Nanobody variants against a Bacillota DUF2750 protein

The target is a DUF2750 domain-containing protein from Bacillota. Its site comprises strands rich in aromatic residues, an acidic helical stretch and neighbouring loops.

Target sequence: MRRYAYLKEPIKTNKKDYIYKIMLYQTKKDGVYLFMYCKKDAVQCSFDYWYKTVEDVYEDWNDLVNEKGWISIDDPLPYCQHDAFLPIRVKGRDIGEPQWGKLEILENGKWKEYISD

Starting nanobody (VHH) sequence: EVQLVESGGGLVQPGGSLRLSCAASGFTPFSYDMSWVRQAPGKGLEWIGRIKTSGSASYNPSLKSLVTISRDNSKNTLYLQMNSLRAEDTATYYCARLKKGARPYGNGGESPYDYWGQGTTVTVSS

Structure prediction before any mutation:
Amino acid sequence: MRRYAYLKEPIKTNKKDYIYKIMLYQTKKDGVYLFMYCKKDAVQCSFDYWYKTVEDVYEDWNDLVNEKGWISIDDPLPYCQHDAFLPIRVKGRDIGEPQWGKLEILENGKWKEYISD
Amino acid sequence: EVQLVESGGGLVQPGGSLRLSCAASGFTPFSYDMSWVRQAPGKGLEWIGRIKTSGSASYNPSLKSLVTISRDNSKNTLYLQMNSLRAEDTATYYCARLKKGARPYGNGGESPYDYWGQGTTVTVSS
């Protein structure tokens, strides 16, 4: 299960970037990941945290989320990146032969090269 | 007057477990968030996790299967439980107190911590 939210005010990081939005990803057996994004339109996260429960995420972040609140987003497709807002995957991961550093995006039922710029 | 004293470090074999303690004094334990941070020889500081005044914790995802942070509600004491230790977990382990309202990563370039302990050294070796 995944939900994302924009922050009321950007949070300046120790690396001089700002966090604008977050996404929680609740796994079946492995707790909850919190992804943090340094651009409003970012596809993939820059930072992450881990929590035991979704309630721990809400306790830590709910007072920072803007007036639109948490917004549901579909679970990632098989082999797709869990932190991504688009259906992207590492090439070859679906057949057990990952080509790390090469990404694909699903468009119109076909996988195409994806450049994360 | 605020003091943080870590203890429980030492030599442990790979695959072993260890519980570190942080005895705090000079403040009420429920009024400040606390972190565990470590520094391996020749490396920078690595944040392990933070426990809030509520008792809820957040962790560095790369360490989540290794560690658990807890506290004793009857004492001013913070714990770090470590399991399945590896040689790369050899480090000095510190507890640190967060400034009011500070977050471990989002403090605008200032340190989010106002007090640090002296550290306790863990060596993982056969």
């Amino acid at each position: 299960m995944r939900r994302y939210a924009y922050l009321k005010e950007p949070i300046k990081t120790n690396k001089k970037d700002y966090i604008y939005k977050i996404m929680l990803y609740q796994t079946k057996k492995d707790g909850v990941y919190l992804f943090m994004y340094c651009k409003k339109d970012a596809v993939q996260c820059s930072f992450d945290y881990w929590y035991k429960t979704v309630e721990d995420v809400y306790e830590d972040w709910n007072d920072l989320v803007n007036e639109k609140g948490w917004i549901s987003i579909d679970d990632p497709l098989p082999y797709c990146q869990h932190d991504a807002f688009l259906p992207i995957r590492v090439k070859g991961r679906d057949i057990g032969e990952p080509q790390w550093g090469k990404l694909e995006i699903l468009e119109n039922g076909k996988w195409k090269e994806y450049i994360s710029d | 007057e605020v003091q943080l004293v870590e203890s429980g470090g030492g030599l442990v074999q790979p695959g072993g477990s260890l519980r570190l303690s942080c005895a705090a004094s000079g403040f009420t334990p429920f009024s400040y968030d606390m972190s565990w941070v470590r520094q391996a020889p020749g490396k920078g500081l690595e944040w392990i996790g933070r426990i809030k005044t509520s008792g809820s914790a957040s962790y560095n995802p790369s360490l989540k299967s290794l560690v658990t942070i807890s506290r004793d509600n009857s004492k001013n004491t913070l714990y770090l439980q470590m399991n399945s230790l590896r040689a790369e977990d050899t480090a000095t382990y510190y507890c640190a107190r967060l400034k009011k309202g500070a977050r471990p990563y989002g403090n605008g370039g200032e340190s989010p911590y106002d007090y640090w302990g002296q550290g306790t050294t863990v060596t993982v070796s056969s």

All structures here, and all verdicts on how a swap affects binding, come from computation rather than measurement. Numbering is sequential along each chain, with no antibody scheme. Each candidate is made from the best binder so far, the incumbent, and compared with it.

S56H with Y59L, both in CDR2, is predicted to bind far more weakly than the start. Binder S56 hydrogen-bonds to target D56 and E59, while binder Y59 lies against target W50 and pairs with its backbone. The candidate cannot be placed reliably on the target, so its contacts are unknown, and neither swap can be blamed alone.

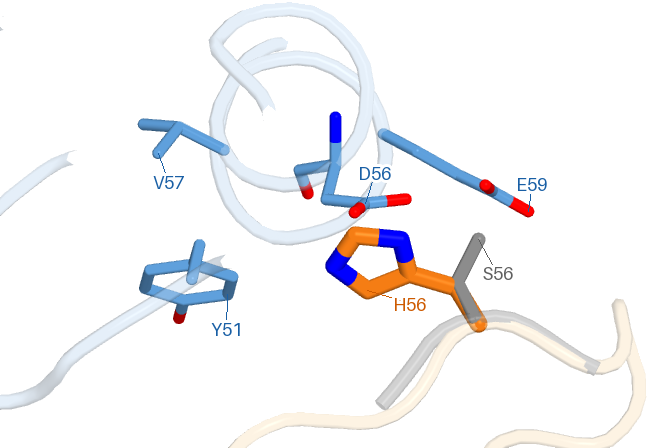
S56H laid onto the earlier pose near target D56 and E59, with the old side chain gray, the new one orange and target residues blue. Here and below, any dashes link polar atoms that lie close in one sampled model; the discussion ignores those that don't recur across predictions.

S58I with Y59R is expected to reduce affinity sharply. Binder S58 rests against target Y51, and no dependable pose emerges after the swaps. A branched isoleucine may fit poorly there, or arginine may be a poor substitute for the ring beside target W50.

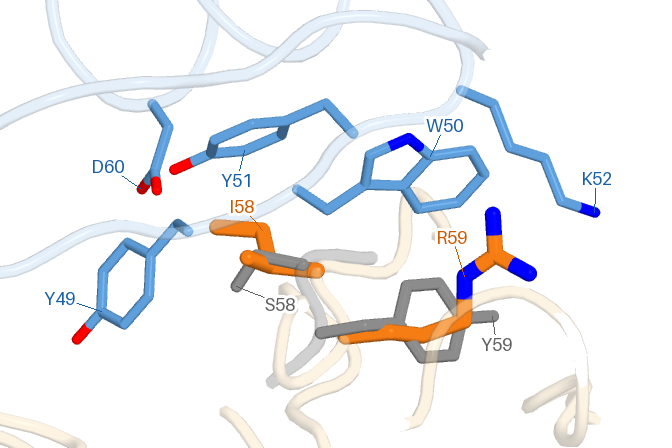
S58I and Y59R on the earlier pose, with target Y49, W50 and Y51.

With S56E alone, predicted affinity is much lower. The swap replaces a small hydrogen-bond donor with a longer, negative side chain beside target D56 and E59. Repulsion and crowding are plausible causes, though the new pose is too uncertain to show either.

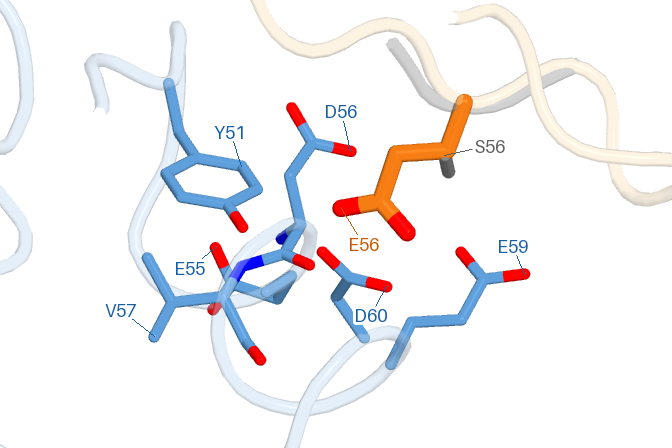
S56E on the earlier pose, near target D56, E59 and D60.

Y105D, in CDR3, is predicted to be very harmful. The binder's tyrosine sits against target M36 and Y49, and the aspartate version finds no convincing placement. Trading a broad ring for a short, charged group probably suits this largely nonpolar patch badly.

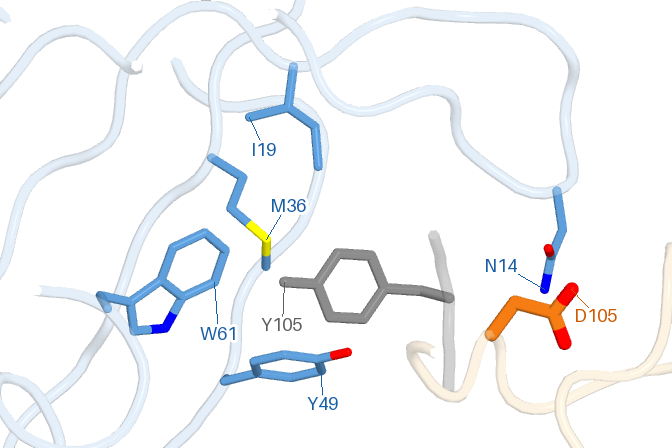
Y105D on the earlier pose, among target I19, M36 and Y49.

K52H with S56N is expected to reduce affinity greatly. Binder K52 touches target E59 and forms a salt bridge with target D60, which a shorter, mostly neutral histidine is unlikely to keep. Asparagine also enlarges binder position 56, and without a reliable model of the complex either swap could be responsible.

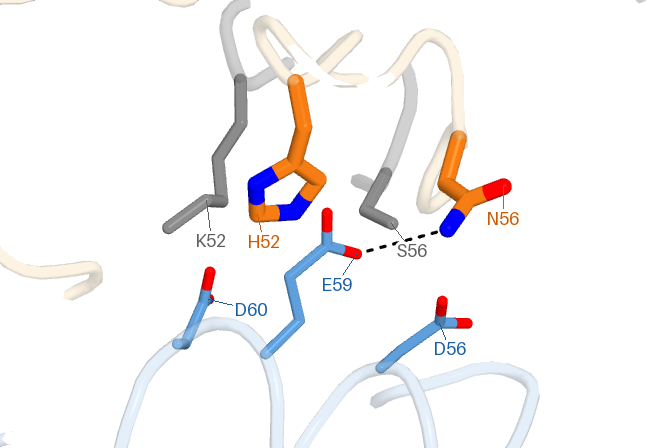
K52H and S56N with target D56, E59 and D60.

G108L, in CDR3, is predicted to bind more tightly and becomes the incumbent. The glycine only grazes target K12, T13 and N14, whereas leucine lies against target K15. Elsewhere, binder K52 gains close contact with target D60. Leucine may help by covering the hydrocarbon part of the target lysine, or by restricting a flexible loop.

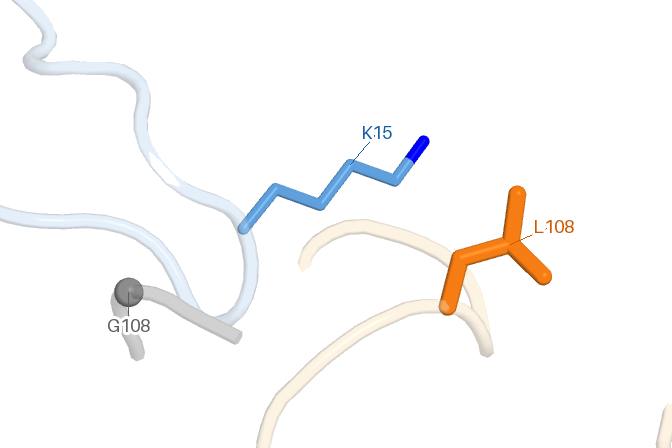
G108L beside target K15, with the old binder laid onto the new pose.

For S58G with Y105D, predicted affinity is far lower. In the new incumbent, S58 touches target Y49 and Y51, while Y105 nestles among target I11, T13, I19, M36 and F47 and hydrogen-bonds through its backbone to target N14. The candidate has no trustworthy pose. Given its earlier result, Y105D could account for the loss, leaving the effect of S58G unknown.

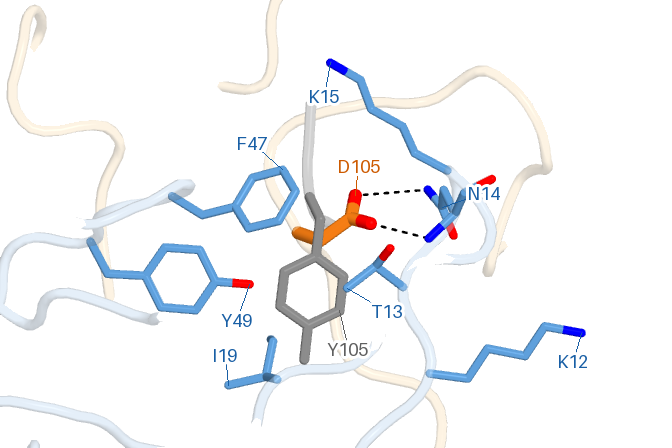
Y105D with target T13, N14, I19 and F47.

S56Y with P112Q is predicted to be strongly harmful. Binder S56 bonds to target D56 and E59, and binder P112 leans on target N14; where their replacements would sit is unresolved. Tyrosine may be too bulky beside the helix, although losing proline could also loosen CDR3.

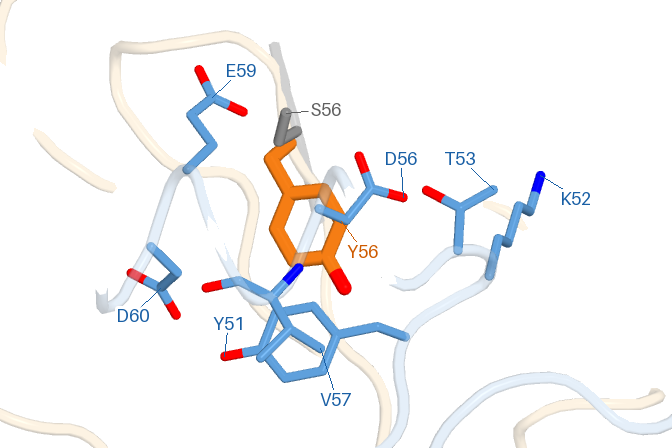
S56Y on the earlier pose, near target Y51, D56 and E59.

R50E with Y59S is predicted to bind much more weakly. Binder R50 forms a salt bridge with target D60, so glutamate would put like charges together. Serine could in principle keep the backbone bond to target W50 but has no ring to lay against it. Both explanations are inferences, since no credible complex results.

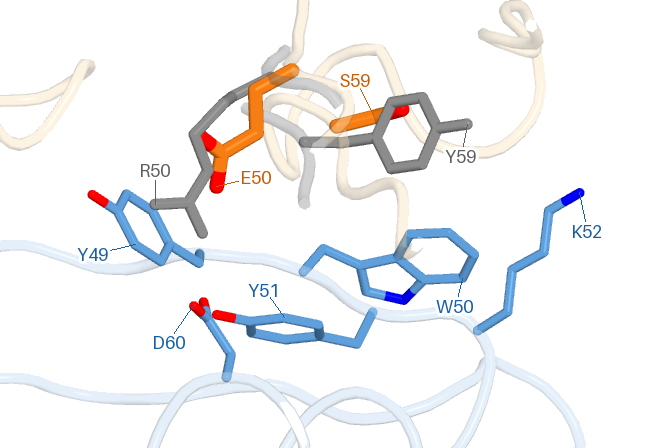
R50E and Y59S on the earlier pose, with target W50 and D60.

S56L with R103E is expected to reduce affinity severely. Binder R103 forms a salt bridge with target D60, hydrogen-bonds to its backbone and touches target W61. Glutamate reverses that charge, while leucine removes the hydroxyl serving target D56 and E59. Either could explain why the candidate cannot be positioned with confidence.

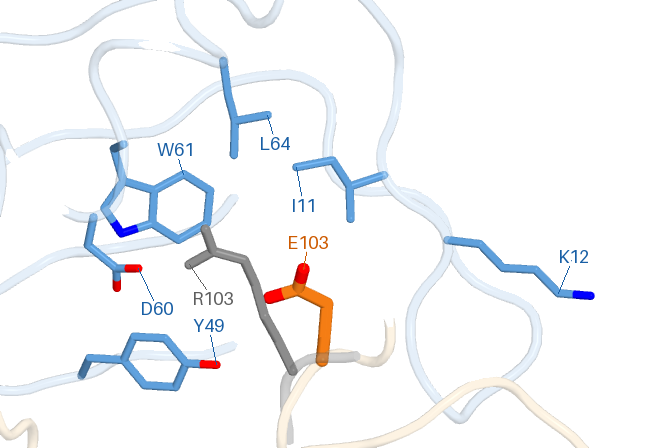
R103E on the earlier pose, near target D60, W61 and L64.

Y105F with E110S is expected to enhance affinity, and both swaps pass into the incumbent. Binder F105 keeps the contacts with target I11, T13, I19, M36 and F47, and binder L108 now reaches F47 too. The backbone hydrogen bonds from binder positions 105 and 110 to target N14 disappear, as does the bond from binder S56 to target D56, and S110 has no lasting target contact. A less polar ring may suit this patch better, but the two swaps are not tested separately.

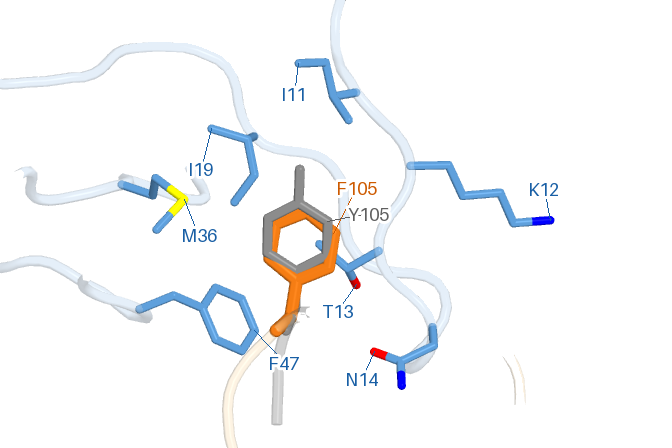
Y105F among target I11, T13, I19, M36 and F47.

With S58N and S110E, predicted affinity is higher, making this candidate the incumbent. Binder N58 touches target Y49 as well as Y51, where serine touched only Y51, and the restored E110 rests against target N14. Meanwhile, binder L108 loses contact with target K15, and binder S111 loses a hydrogen bond to N14. Fuller coverage of the tyrosines may help, though the gain could come from either swap.

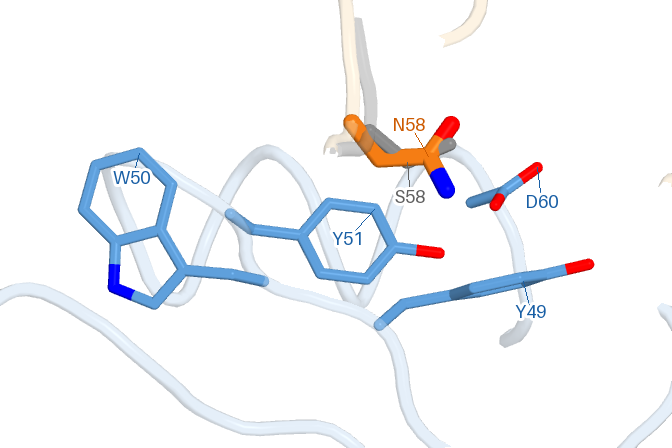
S58N beside target Y49 and Y51.

R50K with R103Q is predicted to be very harmful. Both binder arginines form salt bridges with target D60, and the variant yields no reliable pose. Lysine keeps the charge but has less reach and fewer hydrogen-bond donors, while glutamine is neutral, so the hold on D60 probably suffers.

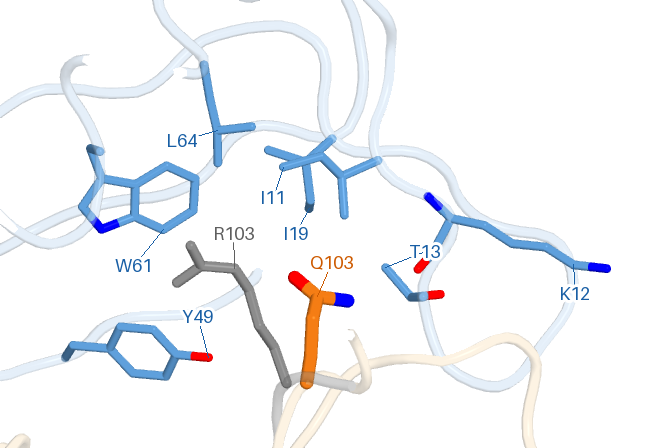
R103Q on the earlier pose, near target Y49, W61 and L64.

N58E with G109D is predicted to bind far more weakly. Binder N58 lies against target Y49 and Y51, whereas G109 has no persistent partner. The new contacts cannot be determined, but added negative charge may be unwelcome near an acidic site, or CDR3 may need the flexibility of glycine.

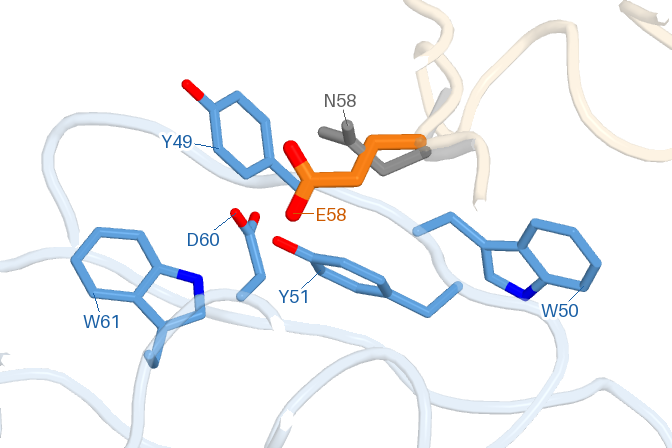
N58E on the earlier pose, with target Y49, Y51 and D60.

P104K with G109D gives much lower predicted affinity. The backbone of binder P104 hydrogen-bonds to target Y49, and proline may hold the loop in shape for that bond. The candidate's placement is uncertain. G109D is shared with the previous candidate, which makes it suspect, but it is never tested alone.

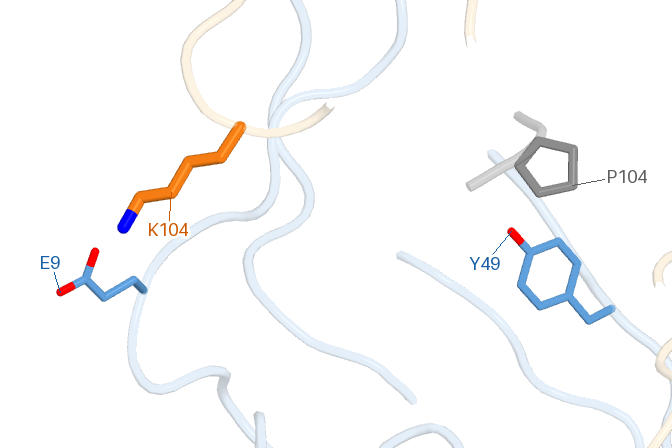
P104K on the earlier pose, near target E9 and Y49.

N58Q with R103N is expected to reduce affinity by a wide margin. Glutamine lengthens the side chain facing target Y49 and Y51, and asparagine cannot reproduce the salt bridge from binder R103 to target D60. No dependable pose is available, but the missing arginine is a plausible cause, as every candidate lacking it fares badly.

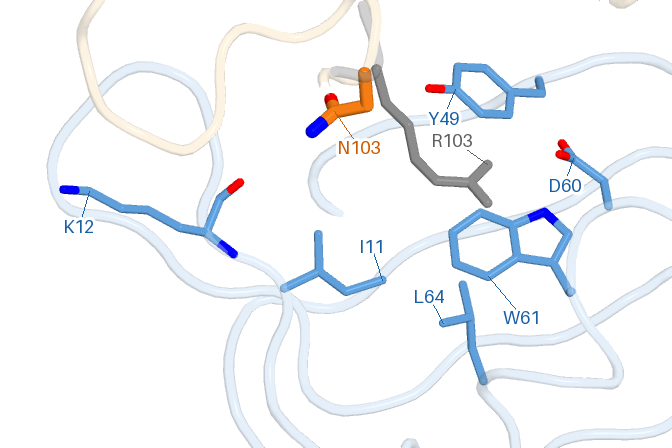
R103N on the earlier pose, near target D60 and W61.

The best design overall is the incumbent produced by S58N with S110E. It differs from the start by S58N, Y105F and G108L, has a confidently modelled interface and is predicted to bind far more tightly.

Final sequence: EVQLVESGGGLVQPGGSLRLSCAASGFTPFSYDMSWVRQAPGKGLEWIGRIKTSGSANYNPSLKSLVTISRDNSKNTLYLQMNSLRAEDTATYYCARLKKGARPFGNLGESPYDYWGQGTTVTVSS

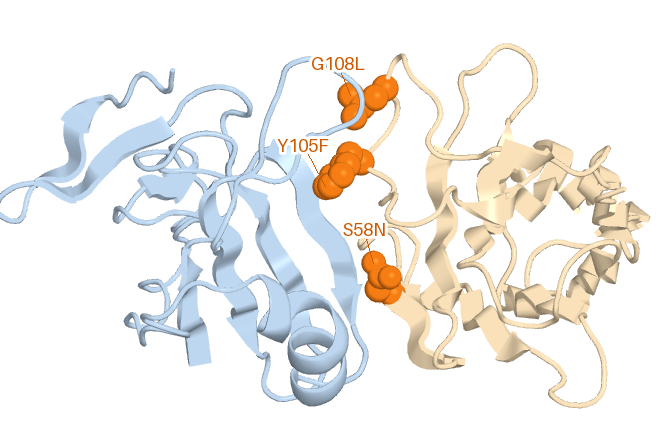
The whole final complex, with the target pale blue, the binder pale orange and side chains that differ from the start as orange spheres.

Against this target, the predictions favor positive side chains at binder positions 50, 52 and 103, converging on target D60, and small hydroxyl groups at 54 and 56 beside target E59. Along the target's aromatic strands, the favored binder presents W47, N58, Y59 and P61, with K64 pairing with target D30 and the backbone of P104 bonding to target Y49. Support for most of these comes from contacts or paired swaps. In CDR3, the predictions favor an aromatic ring at 105, phenylalanine in the best design, against target I19, M36 and F47. They also prefer leucine to glycine at 108, although the final contacts do not explain why.

The clearest things to avoid are acidic residues at binder positions 56 and 105, each predicted to be very harmful alone. Paired swaps also argue, less directly, against enlarging S56, replacing Y59 or the basic residues around target D60, removing the prolines at 104 and 112, and adding negative charge at 58 or 109.